# Nanobody variants against a polymerase beta nucleotidyltransferase domain-containing protein

Target, from Geobacteraceae: MIHADKEKLKRELVAALAVDENVEKIVIFGSFTRSATPHDMDVAVFCDSKDDYLTLALALRRKLRSLSNVIPIDLLPVTVPYDPASVFLQEINKGEVVYEKRH

Starting nanobody, numbered sequentially rather than by an antibody scheme: QVQLQESGGGLVQPGGSLRLSCAASGRTFSSYAMSWFRQAPGKEREFVAVAFPLTSIAFYADSVQGRFTVSRDDAKNTVYLQMNSLKPEDTAVYYCAIQRGFGREDGAEYWGQGTQVTVSA

A model of the two together, with the target as the first chain:
């Protein structure tokens, strides 16, 4: 049942995170994007924040507590500005953008 | 002031394995991504791997994908690079670095002194 409802999972992810004004973009990457029955969700959250990685990661994980009970979530905060040509962003750039803040 | 000390390099035969360590002092690195780079003689320094706090997500250069594994022990302020199936092309000085931010153009903020890995028959 869980895996048949990927669109609901995406909506819940966005609803939990997009309330934060510092969240600029949310990307789901990895096997979730390729599987009809994903076992986990890899999520990159692009943030305009001066907090260090750990502070950001813990705050975002707290927002996703309920959704994490439904599917395991691996979370990766990425601070803006960023280098889109960065090697480690290559895998994230292949992902699905599920939210992007308009200005 | 932060200091990074790599260790574990050496001479190894093709197909062999080595495990590199990078210990940090003067700063708790549990808040930062940690990366490995390498530089062969006459070549530019190239990215090898990066590990992040609080996640099993890791990224690798295509040339080492499937052969190298990066990991971290935040209690010991140490990041590791397990290198398997080593090839002569892996011969280089290996450096660890603390990443200032994720996605920033300059990336690395502090660098270690490096440890030599030589893969030769």
């Amino acid at each position: 049942m869980i895996h048949a409802d990927k669109e609901k999972l995406k909506r819940e992810l966005v609803a939990a995170l997009a309330v934060d004004e510092n969240v600029e973009k949310i990307v789901i990457f990895g096997s979730f994007t390729r599987s009809a029955t994903p076992h986990d969700m890899d999520v990159a959250v692009f943030c305009d924040s001066k907090d260090d990685y750990l502070t950001l990661a813990l705050a975002l994980r707290r927002k996703l507590r309920s959704l994490s009970n439904v599917i395991p979530i691996d979370l990766l905060p990425v601070t803006v500005p960023y280098d889109p040509a960065s090697v480690f962003l290559q895998e994230i750039n292949k992902g699905e953008v599920v939210y992007e803040k308009r200005h | 002031q932060v200091q990074l000390q790599e260790s574990g390099g050496g001479l190894v035969q093709p197909g062999g394995s080595l495990r590199l360590s990078c210990a940090a002092s003067g700063r708790t690195f549990s808040s930062y991504a940690m990366s490995w780079f390498r530089q062969a003689p006459g070549k530019e320094r190239e990215f090898v791997a990066v590990a992040f706090p609080l996640t099993s997500i890791a990224f690798y250069a295509d040339s080492v994908q499937g052969r190298f594994t990066v990991s971290r022990d935040d209690a010991k302020n140490t990041v590791y690079l397990q290198m398997n199936s080593l090839k002569p092309e892996d011969t280089a000085v290996y450096y660890c670095a603390i990443q200032r931010g994720f996605g920033r153009e300059d990336g690395a903020e502090y660098w270690g002194q490096g440890t030599q890995v030589t893969v030769s028959a």

Every structure and binding outcome here comes from prediction, and none has been measured.

## P53->G/I57->Y

Could P53->G/I57->Y give the binder a tighter hold on the target?

No, the predicted hold is far looser. In the starting design, our first template, CDR2 residue P53 rests against target Y53, and I57 against target D74 and L76. The variant cannot be placed reliably on the target. Glycine may slacken the loop, or tyrosine may crowd its site, but their effects cannot be separated.

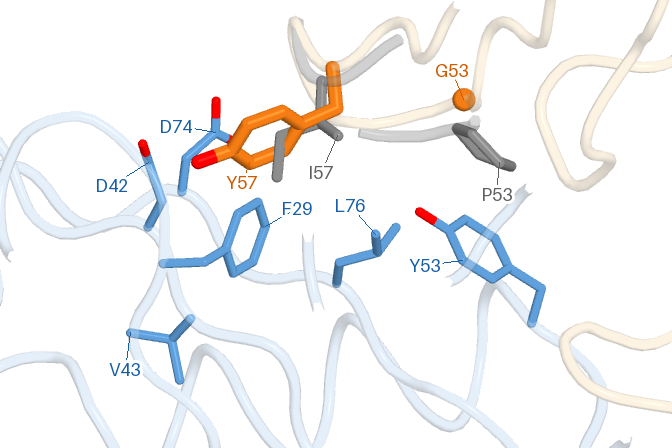
I57->Y and P53->G near target Y53, D74 and L76, with old side chains gray, new ones orange and target residues blue. In every panel, a dashed line is a polar contact in that particular model; the text counts only contacts that most of the models share.

## F59->V

For predicted binding, is the F59->V variant an upgrade or a downgrade?

A downgrade. F59 in CDR2 spans a largely hydrophobic patch formed by target F29, L76, F88, E91 and I92, whereas valine reaches only F88. Hydrophobic character alone seems insufficient here, with the patch calling for the ring's breadth as well.

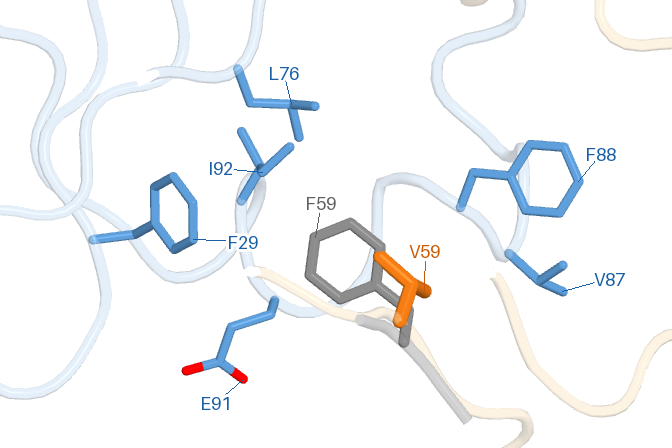
F59->V with target F29, L76, F88, E91 and I92.

## S31->G

If S31->G were made, would you expect a stronger or weaker binder?

Much stronger, by prediction. CDR1 residue S31 lies against target L54, while glycine only grazes target Y53 and L54. Nearby, the backbone of the binder's own L54 gains a hydrogen bond to target R61. Removing the side chain may let CDR2 settle more favorably against this helix. The variant becomes the template.

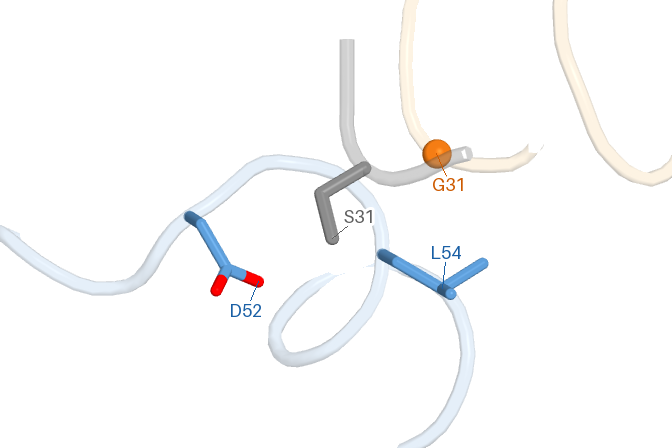
S31->G beside target D52 and L54.

## P53->A/S56->R/D106->N

Is the P53->A/S56->R/D106->N variant predicted to bind less well than the template?

No, it is predicted to bind better. In CDR2, A53 stays against target Y53 and adds a hydrogen bond to it through its backbone. Where S56 only brushed target D74, the long, positive R56 forms a salt bridge. In CDR3, N106 gives up the aspartate's faint touch on target S86.

Binder T55 switches its hydrogen bond from target D74 to the backbone of target L75. Binder I57 gains contact with L75 and F52 with target F88, while binder F102 loses a backbone hydrogen bond to target T79. The salt bridge is a plausible contributor, though no mutation is isolated. All three carry forward.

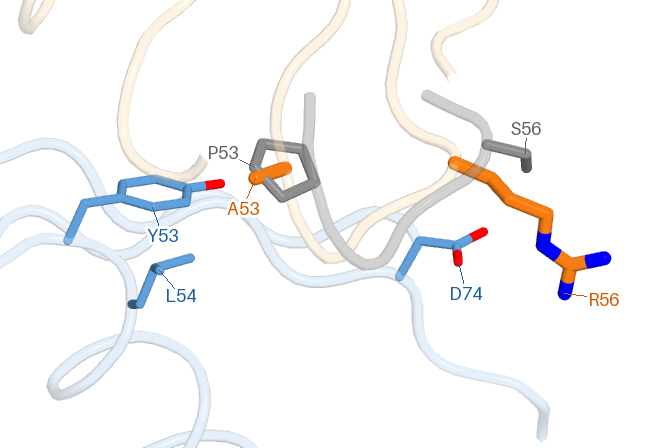
P53->A and S56->R with target Y53, L54 and D74.

## S30->D/F52->M/G101->E

Could S30->D/F52->M/G101->E tighten the binder's grip?

No, the modelled grip is far looser. In the template, S30 in CDR1 skims target L54, F52 in CDR2 lies against target L76 and F88, and G101 in CDR3 skims F88. No dependable binding pose emerges for the variant. Losing the ring or putting negative charges near hydrophobic residues could each be responsible.

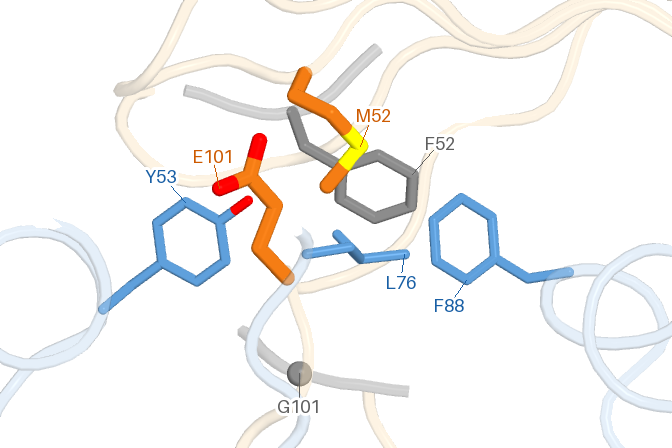
F52->M and G101->E near target Y53, L76 and F88.

## G31->T/V50->N/R56->K

Is G31->T/V50->N/R56->K an upgrade or a downgrade for predicted binding?

A large downgrade. T31 presses on target L54 where glycine hardly did, and polar N50 in CDR2 loses most of valine's contact with target F88. K56 touches target D74 but forms no salt bridge, despite keeping the charge. Binder F52 also leaves F88, and binder L54 loses its hydrogen bond to target R61. That bond arrived with G31, so a side chain at 31 may be part of the trouble.

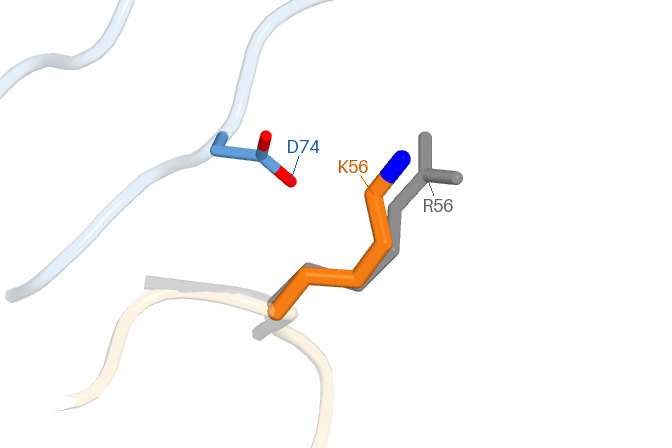
R56->K beside target D74.

## S35->A/V50->T

Would you expect S35->A/V50->T to make a stronger or weaker binder?

Much weaker, according to the prediction. S35 in CDR1 and V50 both meet target F88. Alanine has no lasting target contact, while threonine still reaches the ring. Threonine resembles valine in shape but replaces a methyl with a hydroxyl, which may suit this hydrophobic neighbor poorly. Either mutation could account for the drop.

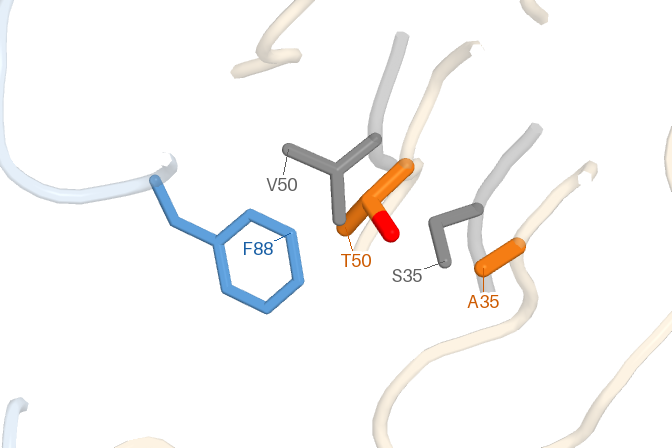
V50->T and S35->A around target F88.

## R100->K

Would the R100->K variant be expected to bind less well than the template?

No, it is predicted to bind about as well. Neither arginine nor lysine at this CDR3 position stays in contact with the target, which probably explains the tolerance. Binder A53 loses its packing against target Y53 without evident cost. The template keeps R100.

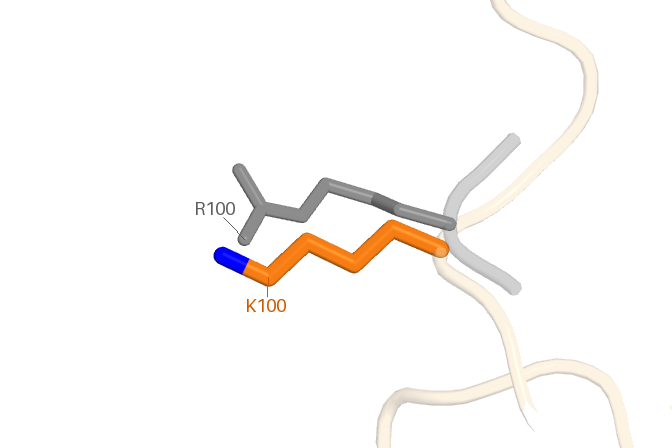
R100->K, with no target residue close enough to be drawn.

## F52->Y/I57->V/F102->Y

Could F52->Y/I57->V/F102->Y give the binder a firmer hold?

No, the computed hold is far weaker. Y52 keeps target L76 but loses F88, and the shorter V57 keeps target F29 and D74 but loses L75 and L76. In CDR3, F102 lies among target L76, V78, F88 and L89, with a backbone hydrogen bond to D83. Y102 instead meets target Y53 and hydrogen-bonds through its backbone to T79.

Binder R56 gains a backbone hydrogen bond to target D74, while T55 loses its bond to target L75. The new polar contacts apparently cannot repay so much lost hydrophobic packing.

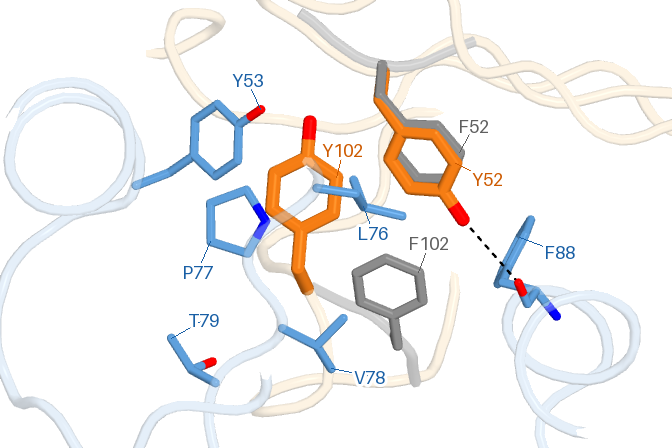
F102->Y and F52->Y near target Y53, L76, V78, T79 and F88, with the old binder laid onto the new pose.

## S30->G/R56->I/R104->K

In the prediction, is S30->G/R56->I/R104->K a step up or down?

A step down. Binder position 30 only brushes target L54 with either residue. Uncharged I56 touches target D74 but cannot form arginine's salt bridge. In CDR3, K104 stays against target D83 without the salt bridge R104 makes there. The lost charge pairing may explain the decline, although this variant cannot show which bridge matters.

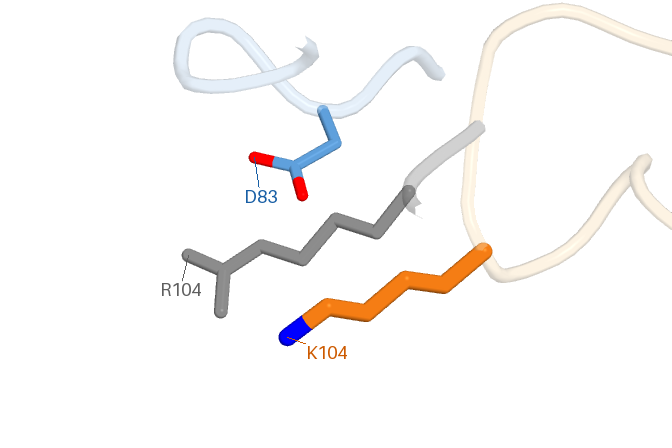
R104->K beside target D83, with the old binder laid onto the new pose.

## G31->Q/A53->W/L54->F

If G31->Q/A53->W/L54->F were made, would the predicted binder be stronger or weaker?

Much weaker. Q31 reaches target D52, where glycine only skimmed target Y53 and L54. W53 meets target L54 but loses alanine's packing and backbone hydrogen bond with Y53. Binder F54 trades leucine's contacts with target L54 and L58 for Y53, A57 and P77, keeping the bond to R61. Binder F52 loses target F88. Together, the larger side chains probably disturb a close fit along the helix.

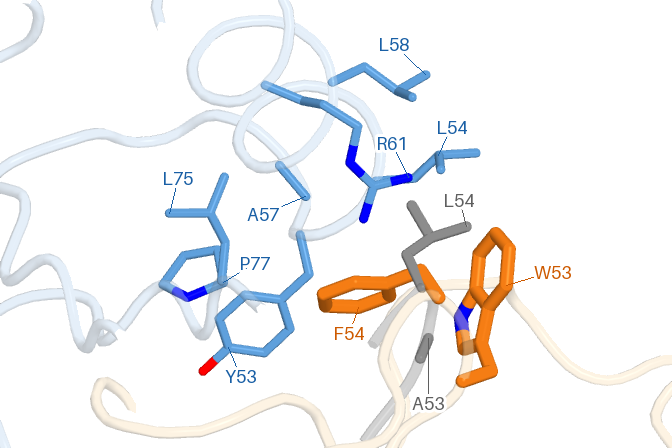
L54->F and A53->W near target Y53, L54, A57, L58, R61 and P77.

## F52->P

Is the F52->P variant predicted to bind the target less well than the template?

Yes, far less well. Proline retains phenylalanine's contact with target L76 but not F88. Binder I57 loses target L75 and binder Q99 loses F88, while F102 picks up target Y53. These scattered changes suggest that losing the aromatic ring, or constraining the backbone with proline, unsettles neighboring residues too.

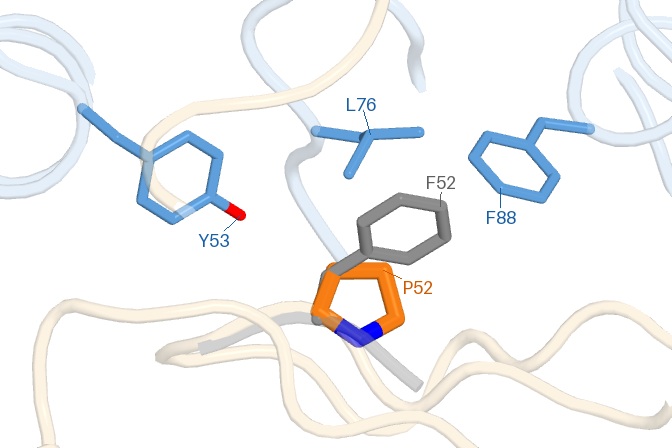
F52->P with target Y53, L76 and F88.

## L54->S/R56->S/R104->L

Could L54->S/R56->S/R104->L secure a tighter hold on the target?

No, a far looser one is predicted. The mutations remove the leucine lying against target L54 and L58, along with the arginines paired with target D74 and D83. The variant has no trustworthy pose, so its contacts cannot be read. Losing hydrophobic and charged contacts together is a plausible cause.

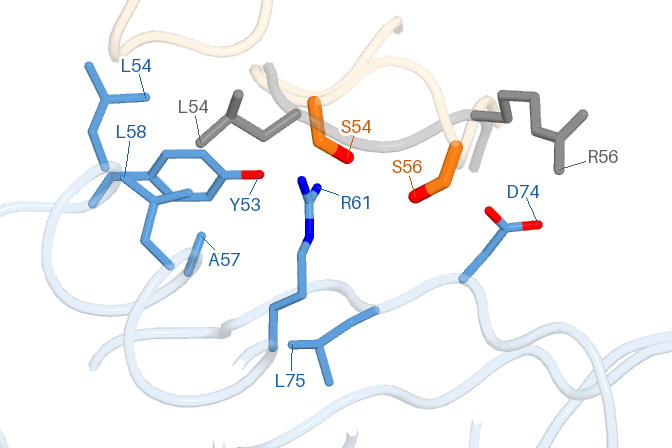
L54->S and R56->S near target L54, L58, R61 and D74, with the variant laid onto the earlier design's pose.

## A53->D/R104->N

For modelled binding, is A53->D/R104->N an upgrade or a downgrade?

An upgrade. D53 keeps the backbone hydrogen bond to target Y53 but loses alanine's packing there. N104 gives up the salt bridge to target D83 and only grazes D83, S86 and F88. Next door, binder E105 now lies against target S86 and hydrogen-bonds to it and to the backbone of V87.

This new polar network may be the source of the gain, though neither mutation can be credited alone. The D83 bridge appears dispensable, as do the contacts of binder F52 and Q99 with target F88, which also disappear. This variant becomes the template.

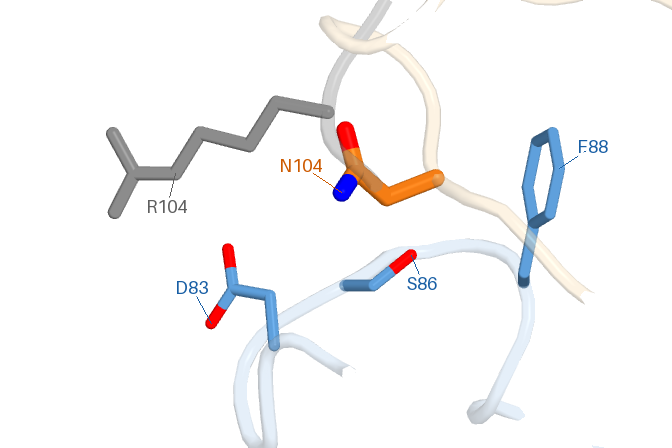
R104->N near target D83, S86 and F88, with the old binder laid onto the new pose.

## F52->L/F102->I

Would F52->L/F102->I be expected to yield a stronger or weaker binder?

A much weaker one, by prediction. L52 touches target L76 just as F52 does. However, F102 spans target L76, V78, F88, L89 and I92, and isoleucine reaches only L76. Binder R56 loses its packing against target D74 and I57 loses target L75, while E105 gains target F88. An underfilled site at 102 is a likely factor, but the change at 52 may also contribute.

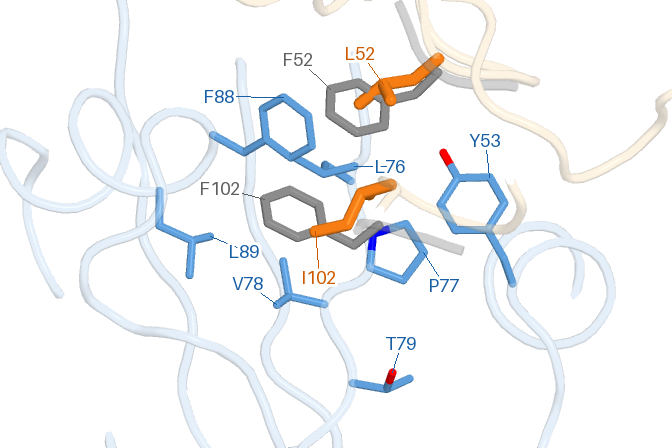
F102->I and F52->L near target L76, V78, F88 and L89.

## F52->P

With D53 and N104 in place, would F52->P bind less well than the template in the prediction?

Yes, far less well. Both residues touch target L76, so the visible losses lie elsewhere in CDR2. Binder L54 leaves target L58, and T55 and I57 lose their hydrogen bond and packing, respectively, with target L75. Binder E105 gains target F88. As before, phenylalanine seems to support the loop's fit in a way proline cannot.

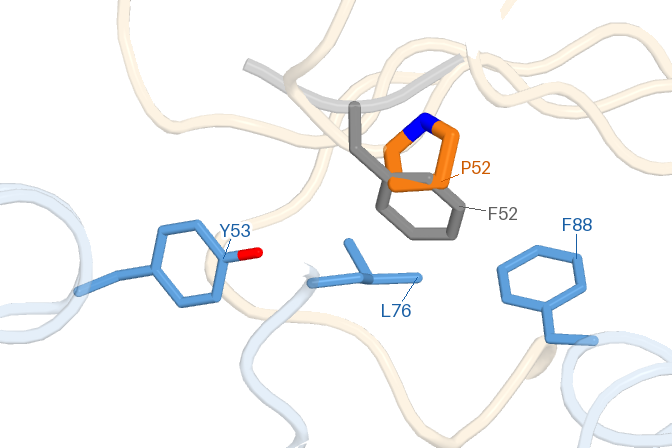
F52->P beside target Y53, L76 and F88.

## R56->M/N104->K

Could R56->M/N104->K make the binder hold on more tightly?

No, its predicted hold is much looser. Methionine is long but uncharged, and it only brushes target D74 where arginine packs and forms a salt bridge. K104 skims target D83, losing asparagine's light touch on S86 and F88. Binder Q99 regains F88, but the hydrogen bonds from binder L54 to target R61 and from E105 to target S86 vanish. Polar contacts suffer in both loops, so both mutations may share the blame.

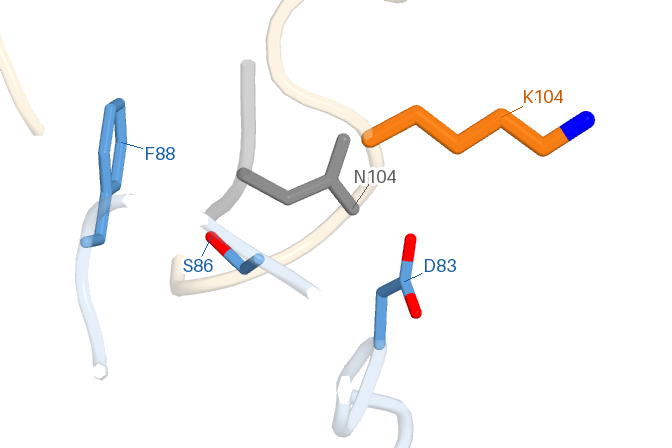
N104->K near target D83, S86 and F88.

## G101->F

Is the G101->F variant a predicted upgrade or downgrade?

A downgrade. Binder G101 passes lightly by target Y53 and T79, and the added ring finds no stable contact. Binder Q99 gains target F88, while E105 loses its packing against target S86. Glycine's small size or backbone freedom may help CDR3 adopt a favorable shape.

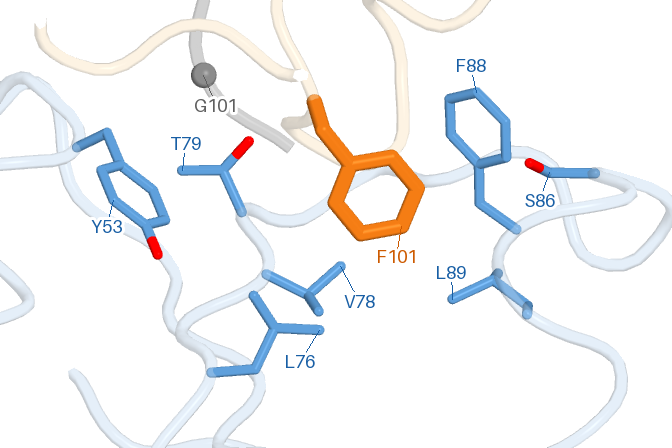
G101->F near target Y53, T79, S86 and F88.

## T55->S

If T55->S were made, would you expect stronger or weaker binding?

Much weaker predicted binding. T55 in CDR2 hydrogen-bonds to the backbone of target L75, whereas serine merely brushes D74, L75 and L76. Binder R56 exchanges its salt bridge with target D74 for a backbone hydrogen bond, L54 loses its bond to target R61, and E105 loses its packing against target S86.

New contacts from binder Q99 to target F88 and from the G103 backbone to S86 do not compensate. Since serine keeps the hydroxyl, threonine's methyl probably helps orient that group and steady the loop.

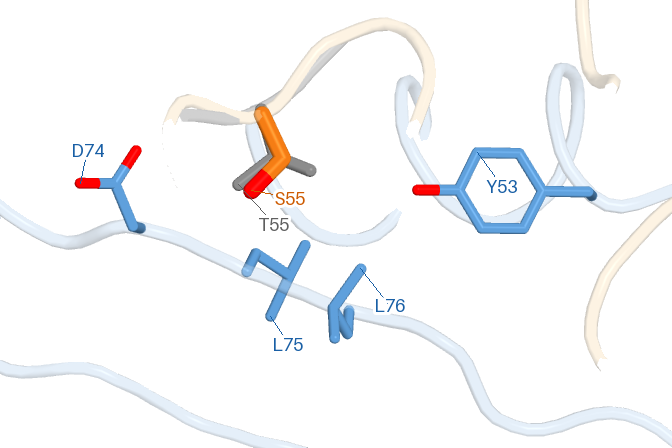
T55->S with target D74, L75 and L76.

## The best design

The best design carries S31->G/P53->D/S56->R/R104->N/D106->N. It has a confidently modelled interface and is predicted to bind far better than the starting nanobody.

Its sequence is: QVQLQESGGGLVQPGGSLRLSCAASGRTFSGYAMSWFRQAPGKEREFVAVAFDLTRIAFYADSVQGRFTVSRDDAKNTVYLQMNSLKPEDTAVYYCAIQRGFGNENGAEYWGQGTQVTVSA

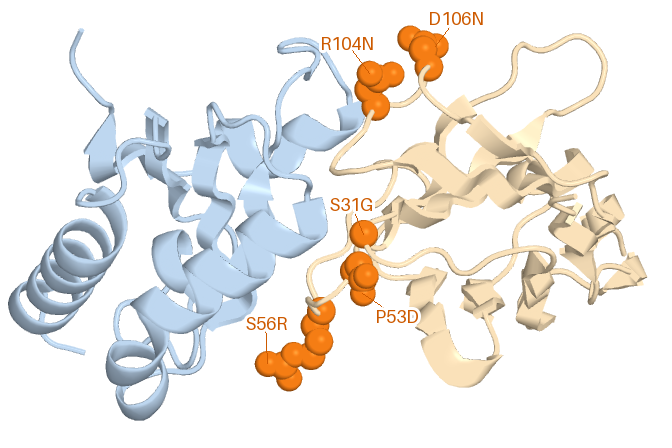
The final complex, with the target pale blue, the binder pale orange and side chains that differ from the start as orange spheres.

## What this target wants from a binder

The predictions favor broad hydrophobic coverage around target L76 and F88. Binder F59 and F102 supply much of it, supported by F52, I57, V50 and framework F47. Phenylalanine is preferred to valine at 59 and to proline at 52 in single mutations, while the evidence for 50, 57 and 102 comes from combined changes.

Along the target strand, they favor threonine at binder 55 to hydrogen-bond with the L75 backbone, and arginine at 56 to pair with D74. At the target helix, they favor leucine at binder 54 against L54 and L58, with backbone hydrogen bonds from binder 53 to Y53 and from 54 to R61. Glycine at binder 31 appears to leave room for that fit. In CDR3, they favor glycine at 101 and a neutral, polar N104 beside E105, which engages target S86 and V87.

The predictions argue against shrinking the aromatic side chains, adding bulk at binder 31 or 101, or putting polar groups at 50. Even conservative swaps deserve caution at the interface, where losing the methyl of T55 carries a large predicted cost.